# Reshaping a nanobody against Pseudomonas TerB

The target is the tellurium resistance protein TerB from Pseudomonas, possibly a single domain of it: MVSETSELLVTLDKLILSLKCTGKTGPAEFFAKKSIELQAGGTADAALQGLSTCIAIAQYGDFTFSEERLLEAVVEAAIRGRN

The starting binder is a nanobody: QVQLQESGGGLVQPGGSLRLSCAASGSISGILTMGWYRQAPGKQRELVAAIHRSGYTLYADSVKGRFTISRDNAKNTVYLQMNSLKPEDTAVYYCTAYDVDLLILYWGQGTQVTVSS

This is the structural model for those sequences.
């Protein structure tokens, strides 16, 4: 079965790669940092908190429709992972 | 499974440089992030640098500006260029690789870096 952590990391990876491809380097860096923190012990809880409240990061620019859907999925998965 | 082979450690004078290498082999399709941790005697293991497969990096504050992590995806190899080395950098350095499908952080055997006059 796919775990909530695996789902979150896979969804984050898709979002990061799309943001990099479409030139949104600030947002891409934010999510890559959170992805790395989720993979490291001791920092995962803080990363989940940051991801669960990050919807405003779309303010960095013109997220594509696909990127907006991925962001929503990341936030939802992070909220589930906190519980 | 994933095997990690580190190289490049050694003894160096303060202010000097070393370059660490780590090659990953085996079932590597799920590897998202490779990186380096270090552990000095009597201290906890700490993250030094990591690089996501997208190319984005994260550094510990203590090494920013002095260390550079890079990744050669064709060779499945990660590098740590360590410049301006200080005695405080003395530690065993461990290569790591994170497999997202298995949720396993793989560790190399460690390579000793000693910064001393």
């Amino acid at each position: 079965m796919v775990s909530e952590t695996s789902e979150l990391l896979v969804t984050l990876d898709k979002l990061i790669l799309s943001l990099k491809c479409t030139g949104k380097t600030g947002p891409a860096e934010f999510f890559a940092k959170k992805s790395i923190e989720l993979q490291a012990g001791g920092t995962a809880d803080a990363a989940l908190q940051g991801l669960s409240t990050c919807i405003a990061i779309a303010q960095y620019g013109d997220f594509t429709f696909s990127e907006e859907r991925l962001l929503e999925a990341v936030v939802e998965a992070a909220i589930r992972g906190r519980n | 499974q994933v095997q990690l082979q580190e190289s490049g450690g050694g003894l160096v004078q303060p202010g000097g440089s070393l370059r660490l290498s780590c090659a990953a082999s085996g079932s590597i399709s799920g590897i998202l992030t490779m990186g380096w941790y270090r552990q000095a005697p009597g201290k906890q293991r700490e993250l030094v640098a990591a690089i996501h497969r997208s190319g984005y990096t994260l550094y510990a504050d203590s090494v920013k500006g002095r260390f550079t992590i890079s990744r050669d995806n064709a060779k499945n190899t990660v590098y740590l260029q360590m410049n301006s080395l200080k005695p405080e950098d003395t530690a065993v350095y461990y290569c790591t690789a994170y497999d997202v499908d298995l949720l396993i952080l793989y560790w190399g055997q460690g390579t000793q870096v000693t910064v001393s006059s």

The site is mostly helical, mixing nonpolar target residues (Leu9, Ile16, Ala32, Ile36) with polar and charged ones (Ser6, Asp13, Lys20, Glu29, Gln39). The binder's CDR1 lies by target Leu9, Asp13 and Gln39, its CDR2 reaches from Asp13 to Ile36, and its CDR3 covers Thr5, Ser6 and Leu9. Numbering is sequential along each chain, with no antibody scheme.

All structures here are modelled, and all binding effects are computed from them rather than measured. Each candidate makes replacements in the binder and is compared with the working design, the best so far.

## Leu103→Gln and Leu105→Gln

In CDR3, Leu103 rests against target Thr5 and Ser6, while Leu105 grazes target Gln39. If both become glutamine, does predicted binding go down?

No, it holds about steady, and the starting design stays. Gln103 still meets target Ser6 and Gln105 still skims Gln39, so neither position seems to need a nonpolar side chain.

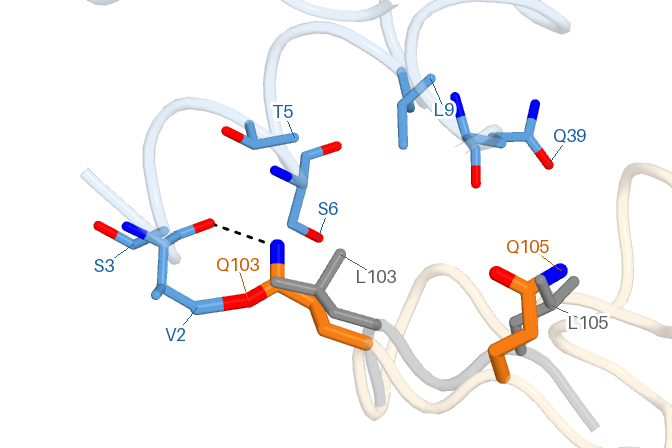
Leu103→Gln and Leu105→Gln near target Thr5, Ser6 and Gln39, with old side chains gray, new ones orange and target residues blue. Only one of the repeated predictions is pictured each time, with dashes for its possible hydrogen bonds; the description keeps to bonds found in a majority of the models.

## Ser54→Asn, Leu103→Gln and Leu105→Gln

Ser54 in CDR2 makes a backbone hydrogen bond to target Lys20. Does Ser54→Asn, added to those two leucine replacements, render the binder less effective?

Yes, it is predicted to be less effective. Gln103 hydrogen-bonds to target Ser3, but Asn54 loses the Lys20 bond and only brushes its surroundings. The glutamines alone are neutral, so asparagine is the likely cost in this setting.

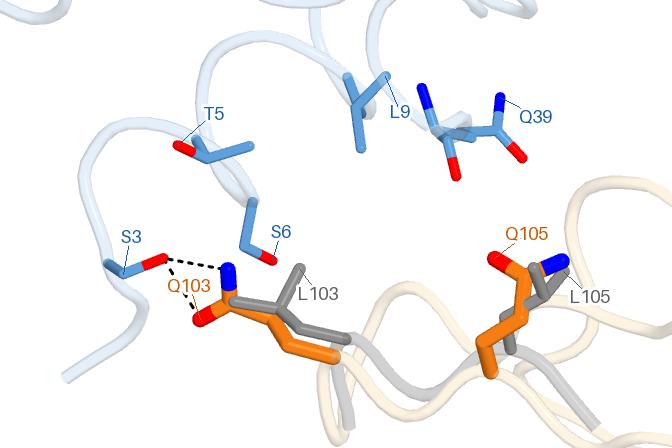
Leu103→Gln and Leu105→Gln near target Ser3, Ser6 and Gln39.

## His52→Pro and Leu103→Ser

His52 in CDR2 hydrogen-bonds to target Asp13 and touches Ile16; Leu103 covers target Thr5 and Ser6. Is binding diminished with proline and serine there?

No, predicted binding is essentially undiminished, and the working design stands. The binder shifts, Pro52 scarcely reaches target Asp13, and Ser103 loses contact. Binder Arg53 gives up its salt bridge to Asp13, but Ser54 gains a hydrogen bond there, perhaps compensating.

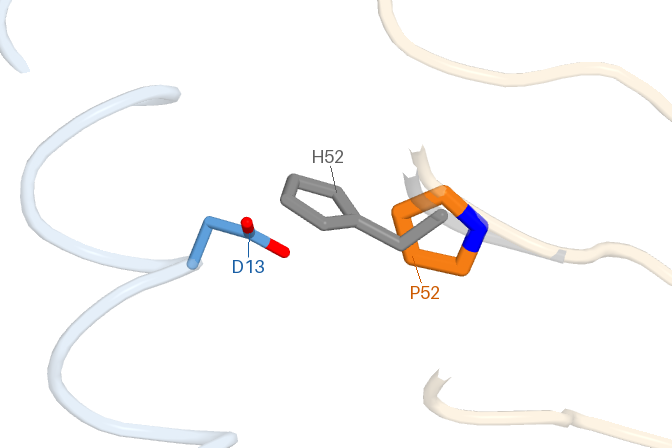
His52→Pro beside target Asp13, with the old binder laid onto the new pose.

## His52→Phe, Thr57→Leu and Leu103→Gln

His52 and Leu103 have the contacts just described, and Thr57 in CDR2 grazes target Ile36. Could you tell me whether phenylalanine at 52, leucine at 57 and glutamine at 103 improve binding?

Yes, predicted binding improves greatly, and this becomes the working design. Phe52 nestles against target Ile16, Ala32, Ser35 and Ile36, Gln103 hydrogen-bonds to target Ser3, and Leu57 makes no lasting contact. Burying a ring on this largely nonpolar patch plausibly outweighs losing the His52 and Arg53 bonds to target Asp13, though no replacement is isolated.

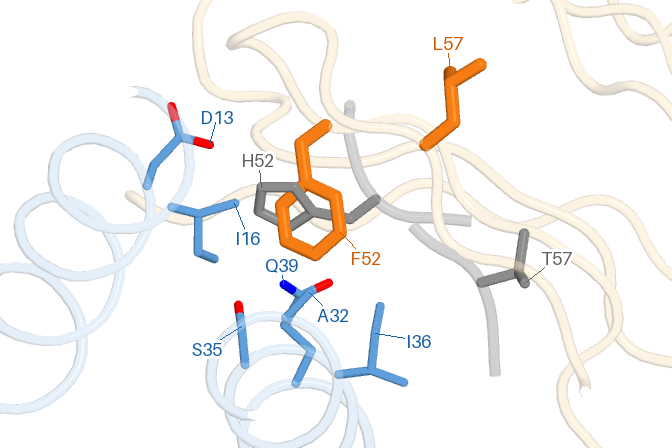
His52→Phe and Thr57→Leu near target Ile16, Ala32, Ser35 and Ile36.

## Ser54→Asn and Leu105→Gln

Ser54 now hydrogen-bonds to target Asp13 and touches Leu17, while Leu105 skims target Gln39 and Ala40. Are asparagine at 54 and glutamine at 105 likely to hurt the interaction?

No, they are predicted to help, and both are carried forward. Asn54 hydrogen-bonds to the side chain and backbone of target Asp13, while Gln105 remains peripheral. Asparagine's earlier setback came alongside His52 and Thr57, so its value seems to depend on how the loop sits.

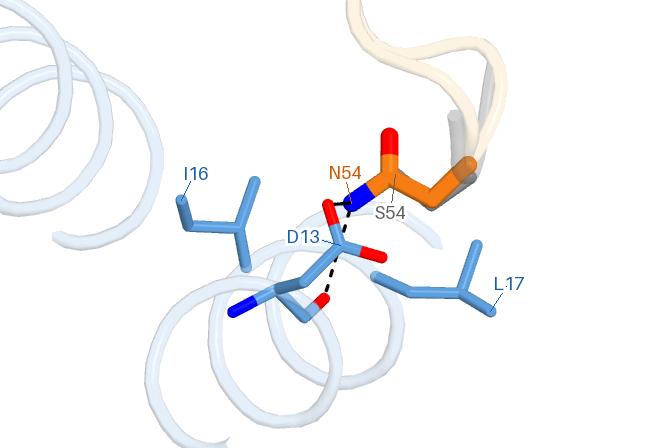
Ser54→Asn beside target Asp13, Ile16 and Leu17.

## Tyr56→Glu and Val100→Glu

Tyr56 in CDR2 lies among target Ile16, Lys20, Ala28 and Ala32 and hydrogen-bonds to the Glu29 backbone. Val100 in CDR3 touches target Ser6 and Leu9, its backbone bonding to Ser6. If both become glutamate, does predicted binding go down?

Yes, it drops sharply, and no reliable placement emerges. Charges probably suit these nonpolar contacts poorly, especially near target Glu29.

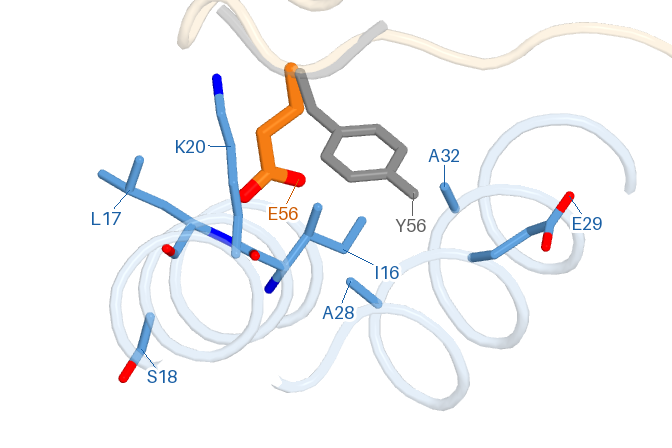
Tyr56→Glu near target Ile16, Lys20 and Glu29, with the variant laid onto the earlier design's pose.

## Phe52→Asp and Leu58→Phe

Phe52 covers target Ala32, Ser35 and Ile36; Leu58 in CDR2 leans on target Ala32 and Lys33. Do aspartate at 52 and phenylalanine at 58 make the binder less effective?

Yes, far less effective in the prediction, which finds no dependable binding arrangement. A carboxylate on a nonpolar patch near target Asp13 is a likely cause, though Phe58 may contribute.

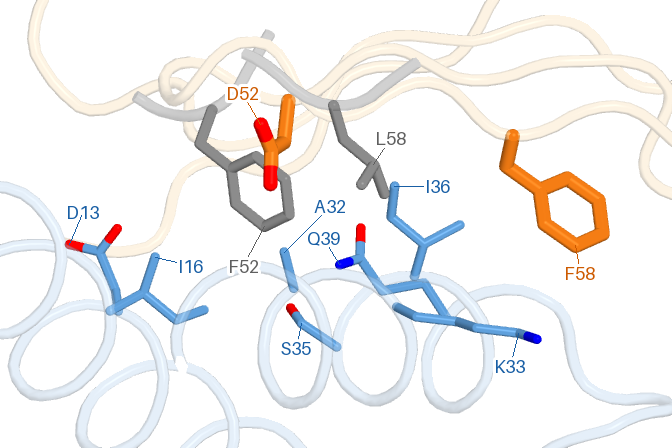
Phe52→Asp and Leu58→Phe near target Asp13, Ala32, Lys33 and Ile36.

## Leu32→Phe, Gly55→Ala and Val100→Ala

Leu32 in CDR1 contacts target Leu9 and Asp13, Gly55 in CDR2 grazes target Lys20, and Val100 holds target Ser6 and Leu9. Is binding diminished with phenylalanine at 32 and alanines at 55 and 100?

Yes, predicted binding is diminished. Phe32 and Ala55 keep their predecessors' contacts, but Ala100 hardly reaches the target and loses the backbone hydrogen bond. That loosened grip may explain the decline.

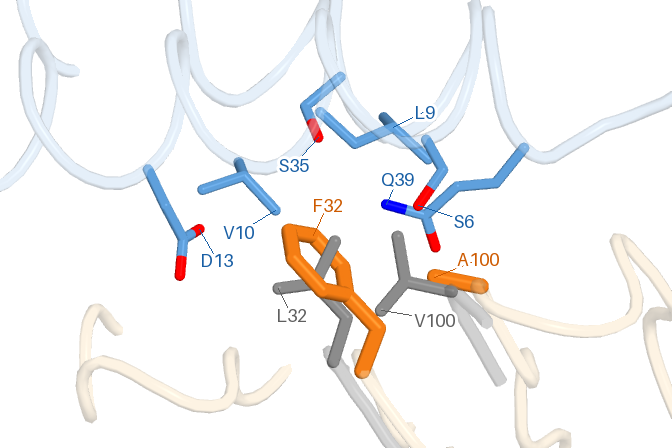
Leu32→Phe and Val100→Ala near target Ser6, Leu9 and Asp13.

## Gly55→Phe, Leu58→Phe and Gln103→Ser

Gly55 skims target Lys20, Leu58 meets target Ala32 and Lys33, and Gln103 bonds to target Ser3. Do phenylalanines at 55 and 58, with serine at 103, improve on the working design?

No, predicted binding declines steeply. Phe55 reaches target Ile16 and Lys20, Phe58 meets Lys33 and Ile36, and Ser103 bonds to Ser6. However, the binder shifts, Leu32 leaves target Leu9, and Asn54 loses its bond to the target Asp13 backbone. The added bulk may disturb the fit.

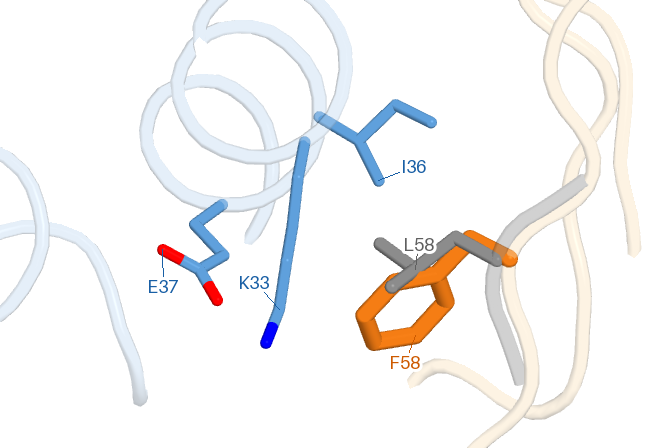
Leu58→Phe near target Lys33 and Ile36, with the old binder laid onto the new pose.

## Gly55→Tyr and Tyr98→Ser

Gly55 has only its faint contact with target Lys20, while Tyr98 in CDR3 lies against target Leu9 and Gln39. Would tyrosine at 55 and serine at 98 hurt the interaction?

Yes, they are predicted to hurt it badly, leaving the binder's position uncertain. A ring may crowd the CDR2 turn, while serine probably uncovers target Leu9.

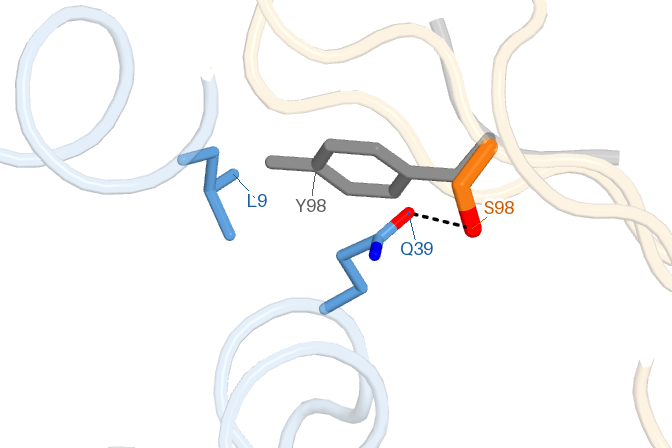
Tyr98→Ser beside target Leu9 and Gln39.

## Leu32→Gly, Phe52→Leu and Tyr56→Arg

Leu32 touches target Leu9 and Asp13, Phe52 covers the patch around target Ile36, and Tyr56 spans target Ile16 to Ala32. If they become glycine, leucine and arginine, does predicted binding go down?

Yes, it plunges, with no trustworthy complex. Losing both rings and the leucine presumably strips away too much nonpolar contact.

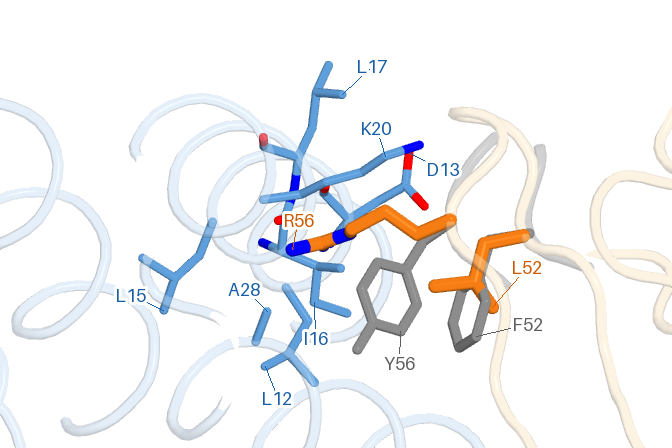
Tyr56→Arg and Phe52→Leu near target Asp13, Ile16 and Lys20, with the variant laid onto the earlier design's pose.

## Gly55→Phe and Leu58→Pro

Gly55 borders target Lys20, and Leu58 rests on target Ala32 and Lys33. Do phenylalanine at 55 and proline at 58 render the binder less effective?

Yes, it is predicted to be much less effective, and its placement is unresolved. Bulk at 55 is again suspect, and proline could distort the strand leaving CDR2.

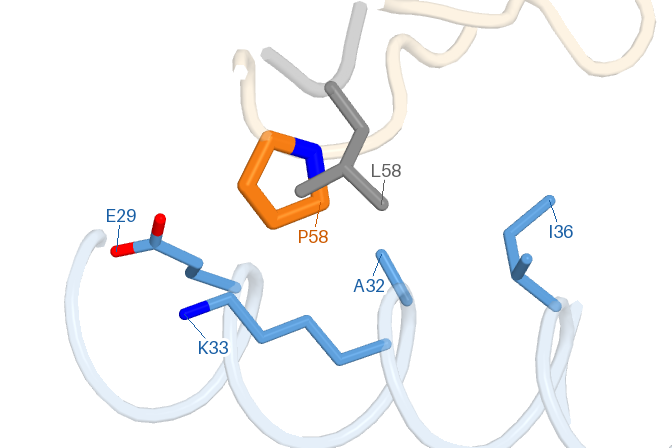
Leu58→Pro near target Ala32, Lys33 and Ile36, with the variant laid onto the earlier design's pose.

## Met34→Thr, Leu102→Thr and Ile104→Arg

Met34 in CDR1, and Leu102 and Ile104 in CDR3, have no persistent target contact. Is binding diminished with threonines at 34 and 102 and arginine at 104?

No, predicted binding is about the same, and the working design is kept. The new residues also stay clear of the target, which probably explains the tolerance.

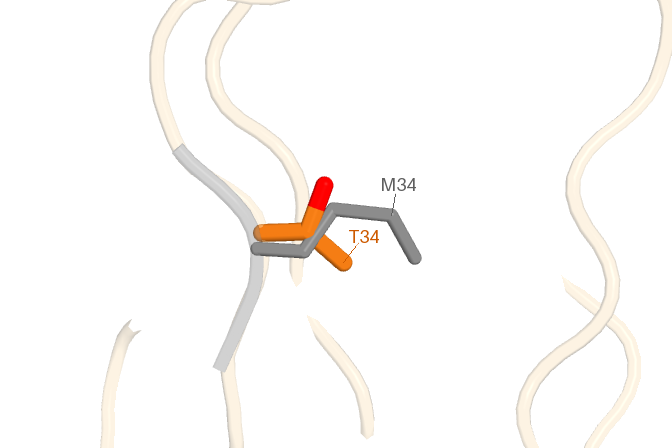
Met34→Thr, with no target residue close enough to draw.

## Gly55→Asp and Tyr98→Ser

Gly55 brushes target Lys20, and Tyr98 covers target Leu9 and Gln39. Could you tell me whether aspartate at 55 and serine at 98 improve binding?

No, predicted binding declines. Asp55 makes a backbone hydrogen bond to target Lys20 and Ser98 bonds to Gln39, but position 98 no longer touches Leu9, a possible cause. The decline is milder than when Ser98 accompanies Tyr55, suggesting that a ring at 55 carries its own cost.

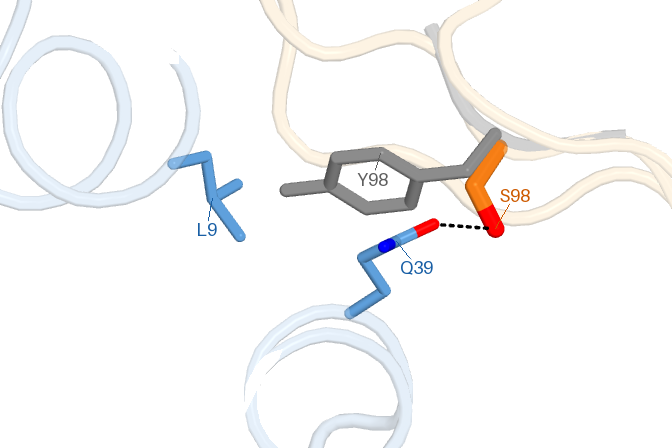
Tyr98→Ser next to target Leu9 and Gln39.

## Tyr59→Lys and Gln105→Leu

Tyr59 in CDR2 just reaches target Glu29, and Gln105 skims target Gln39 and Ala40. Are lysine at 59 and leucine at 105 likely to hurt the interaction?

No, it is predicted to stay about the same, so neither is adopted. Lys59 forms no lasting contact, even with target Glu29, and Leu105 remains marginal. This suggests that Asn54 supplies the gain it earlier shared with Gln105.

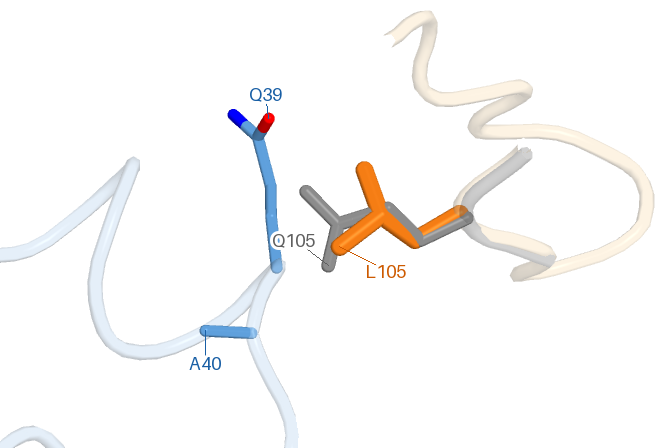
Gln105→Leu beside target Gln39 and Ala40.

## Phe52→Leu, Asn54→Gly and Leu58→Ile

Phe52 covers target Ala32, Ser35 and Ile36, Asn54 grips target Asp13, and Leu58 meets target Ala32 and Lys33. If they become leucine, glycine and isoleucine, does predicted binding go down?

Yes, it drops. Leu52 touches only target Ile16, Gly54 offers Asp13 just a backbone hydrogen bond, and Ile58 meets Ala32 and Ile36. The smaller residues at 52 and 54 probably leave the site underfilled.

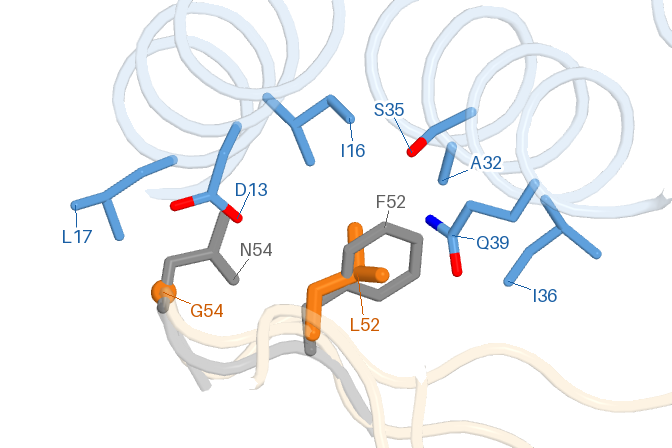
Phe52→Leu and Asn54→Gly near target Asp13, Ile16, Ala32 and Ile36.

## Phe52→Leu and Tyr98→Glu

Phe52 sits on the patch around target Ile36, and Tyr98 on target Leu9 and Gln39. Do leucine at 52 and glutamate at 98 make the binder less effective?

Yes, far less effective by prediction, with no convincing fit. Both lose their rings, and a charge beside target Leu9 may add to the damage.

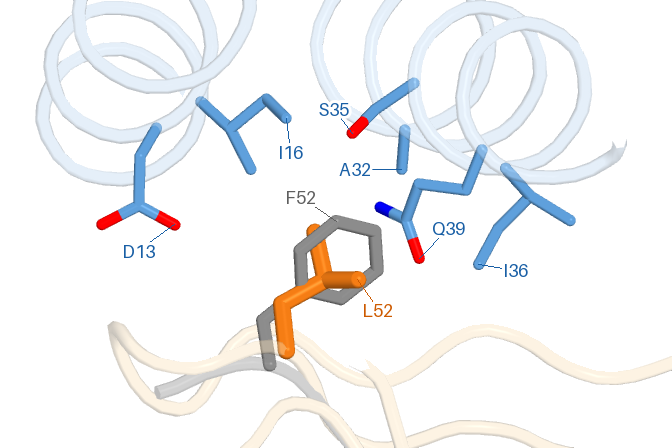
Phe52→Leu near target Ala32, Ser35 and Ile36, with the variant laid onto the earlier design's pose.

## Tyr56→Leu, Leu58→Arg and Tyr98→Asp

Tyr56 spans target Ile16 to Ala32, Leu58 touches target Ala32 and Lys33, and Tyr98 covers target Leu9 and Gln39. Is binding diminished when they become leucine, arginine and aspartate?

Yes, predicted binding is greatly diminished, and the model cannot place the binder reliably. Losing both tyrosines is a plausible cause, and Arg58 may repel target Lys33.

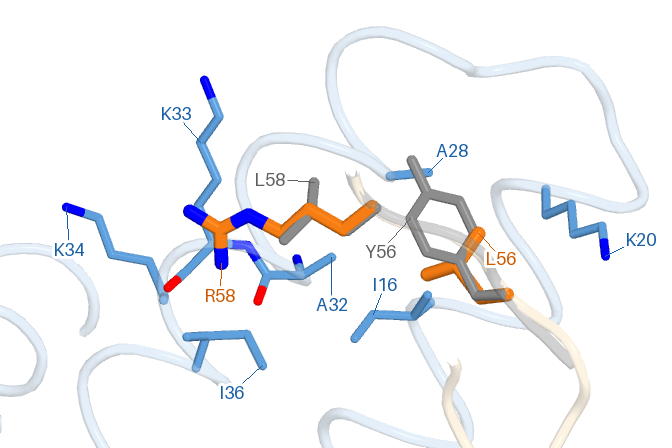
Tyr56→Leu and Leu58→Arg near target Ile16, Ala32 and Lys33, with the variant laid onto the earlier design's pose.

## Phe52→Tyr and Asn54→Ser

Phe52 contacts target Ala32, Ser35 and Ile36, while Asn54 bonds to the side chain and backbone of target Asp13. Do tyrosine at 52 and serine at 54 improve binding?

No, predicted binding declines. Tyr52 keeps the ring's contacts and adds hydrogen bonds to target Ser35 and the Ala32 backbone, but Ser54 loses the bond to the Asp13 backbone. That loss could be enough to explain the result, leaving tyrosine's own effect unclear.

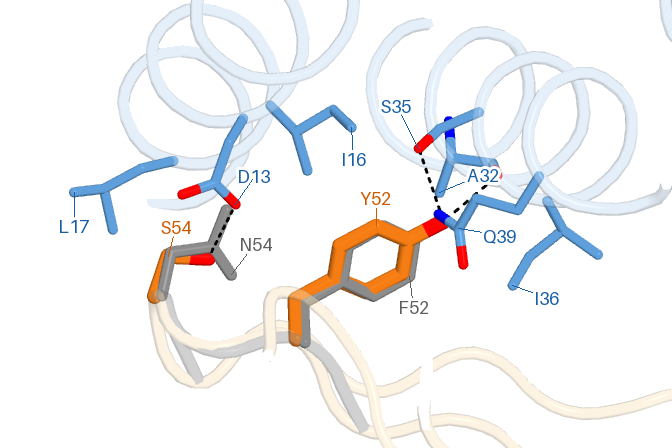
Phe52→Tyr and Asn54→Ser near target Asp13, Ala32 and Ser35.

## The resulting design

The best design overall carries His52→Phe, Ser54→Asn, Thr57→Leu, Leu103→Gln and Leu105→Gln. It is predicted to bind far better than the start, with a confidently modelled interface.

Its sequence is: QVQLQESGGGLVQPGGSLRLSCAASGSISGILTMGWYRQAPGKQRELVAAIFRNGYLLYADSVKGRFTISRDNAKNTVYLQMNSLKPEDTAVYYCTAYDVDLQIQYWGQGTQVTVSS

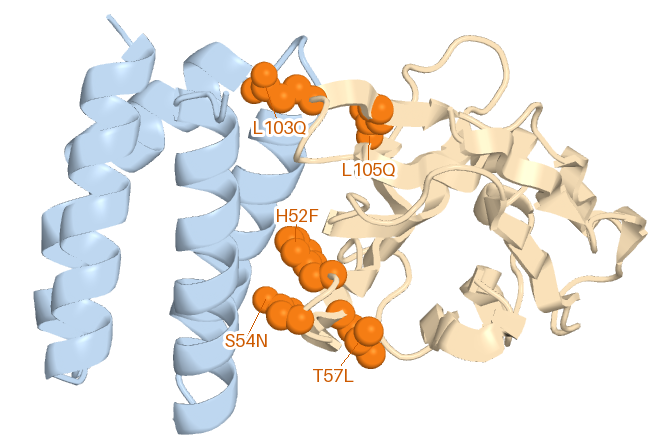
The whole final complex, with the target pale blue, the binder pale orange and side chains that differ from the start as orange spheres.

## What this target wants from a binder

The predictions favor an interface centered on CDR2: phenylalanine at 52 against target Ala32, Ser35 and Ile36, asparagine at 54 to hydrogen-bond with target Asp13 once that ring is present, and tyrosine at 56 between target Ile16 and Ala32. They also favor keeping Gly55 and Leu58, with binder Leu32, Tyr98 and Val100 gathered around target Leu9. Binder Thr33 retains its hydrogen bond to target Gln39, and framework Lys64 forms a salt bridge with target Glu29. Binder positions 34, 59 and 102 to 105 appear tolerant.

The predictions disfavor charges at binder positions 52, 56, 58, 98 and 100, large rings at 55 and 58, and smaller side chains on the nonpolar contacts. These replacements come in combinations, so individual blame is uncertain, but extra hydrogen bonds alone do not ensure better predicted binding.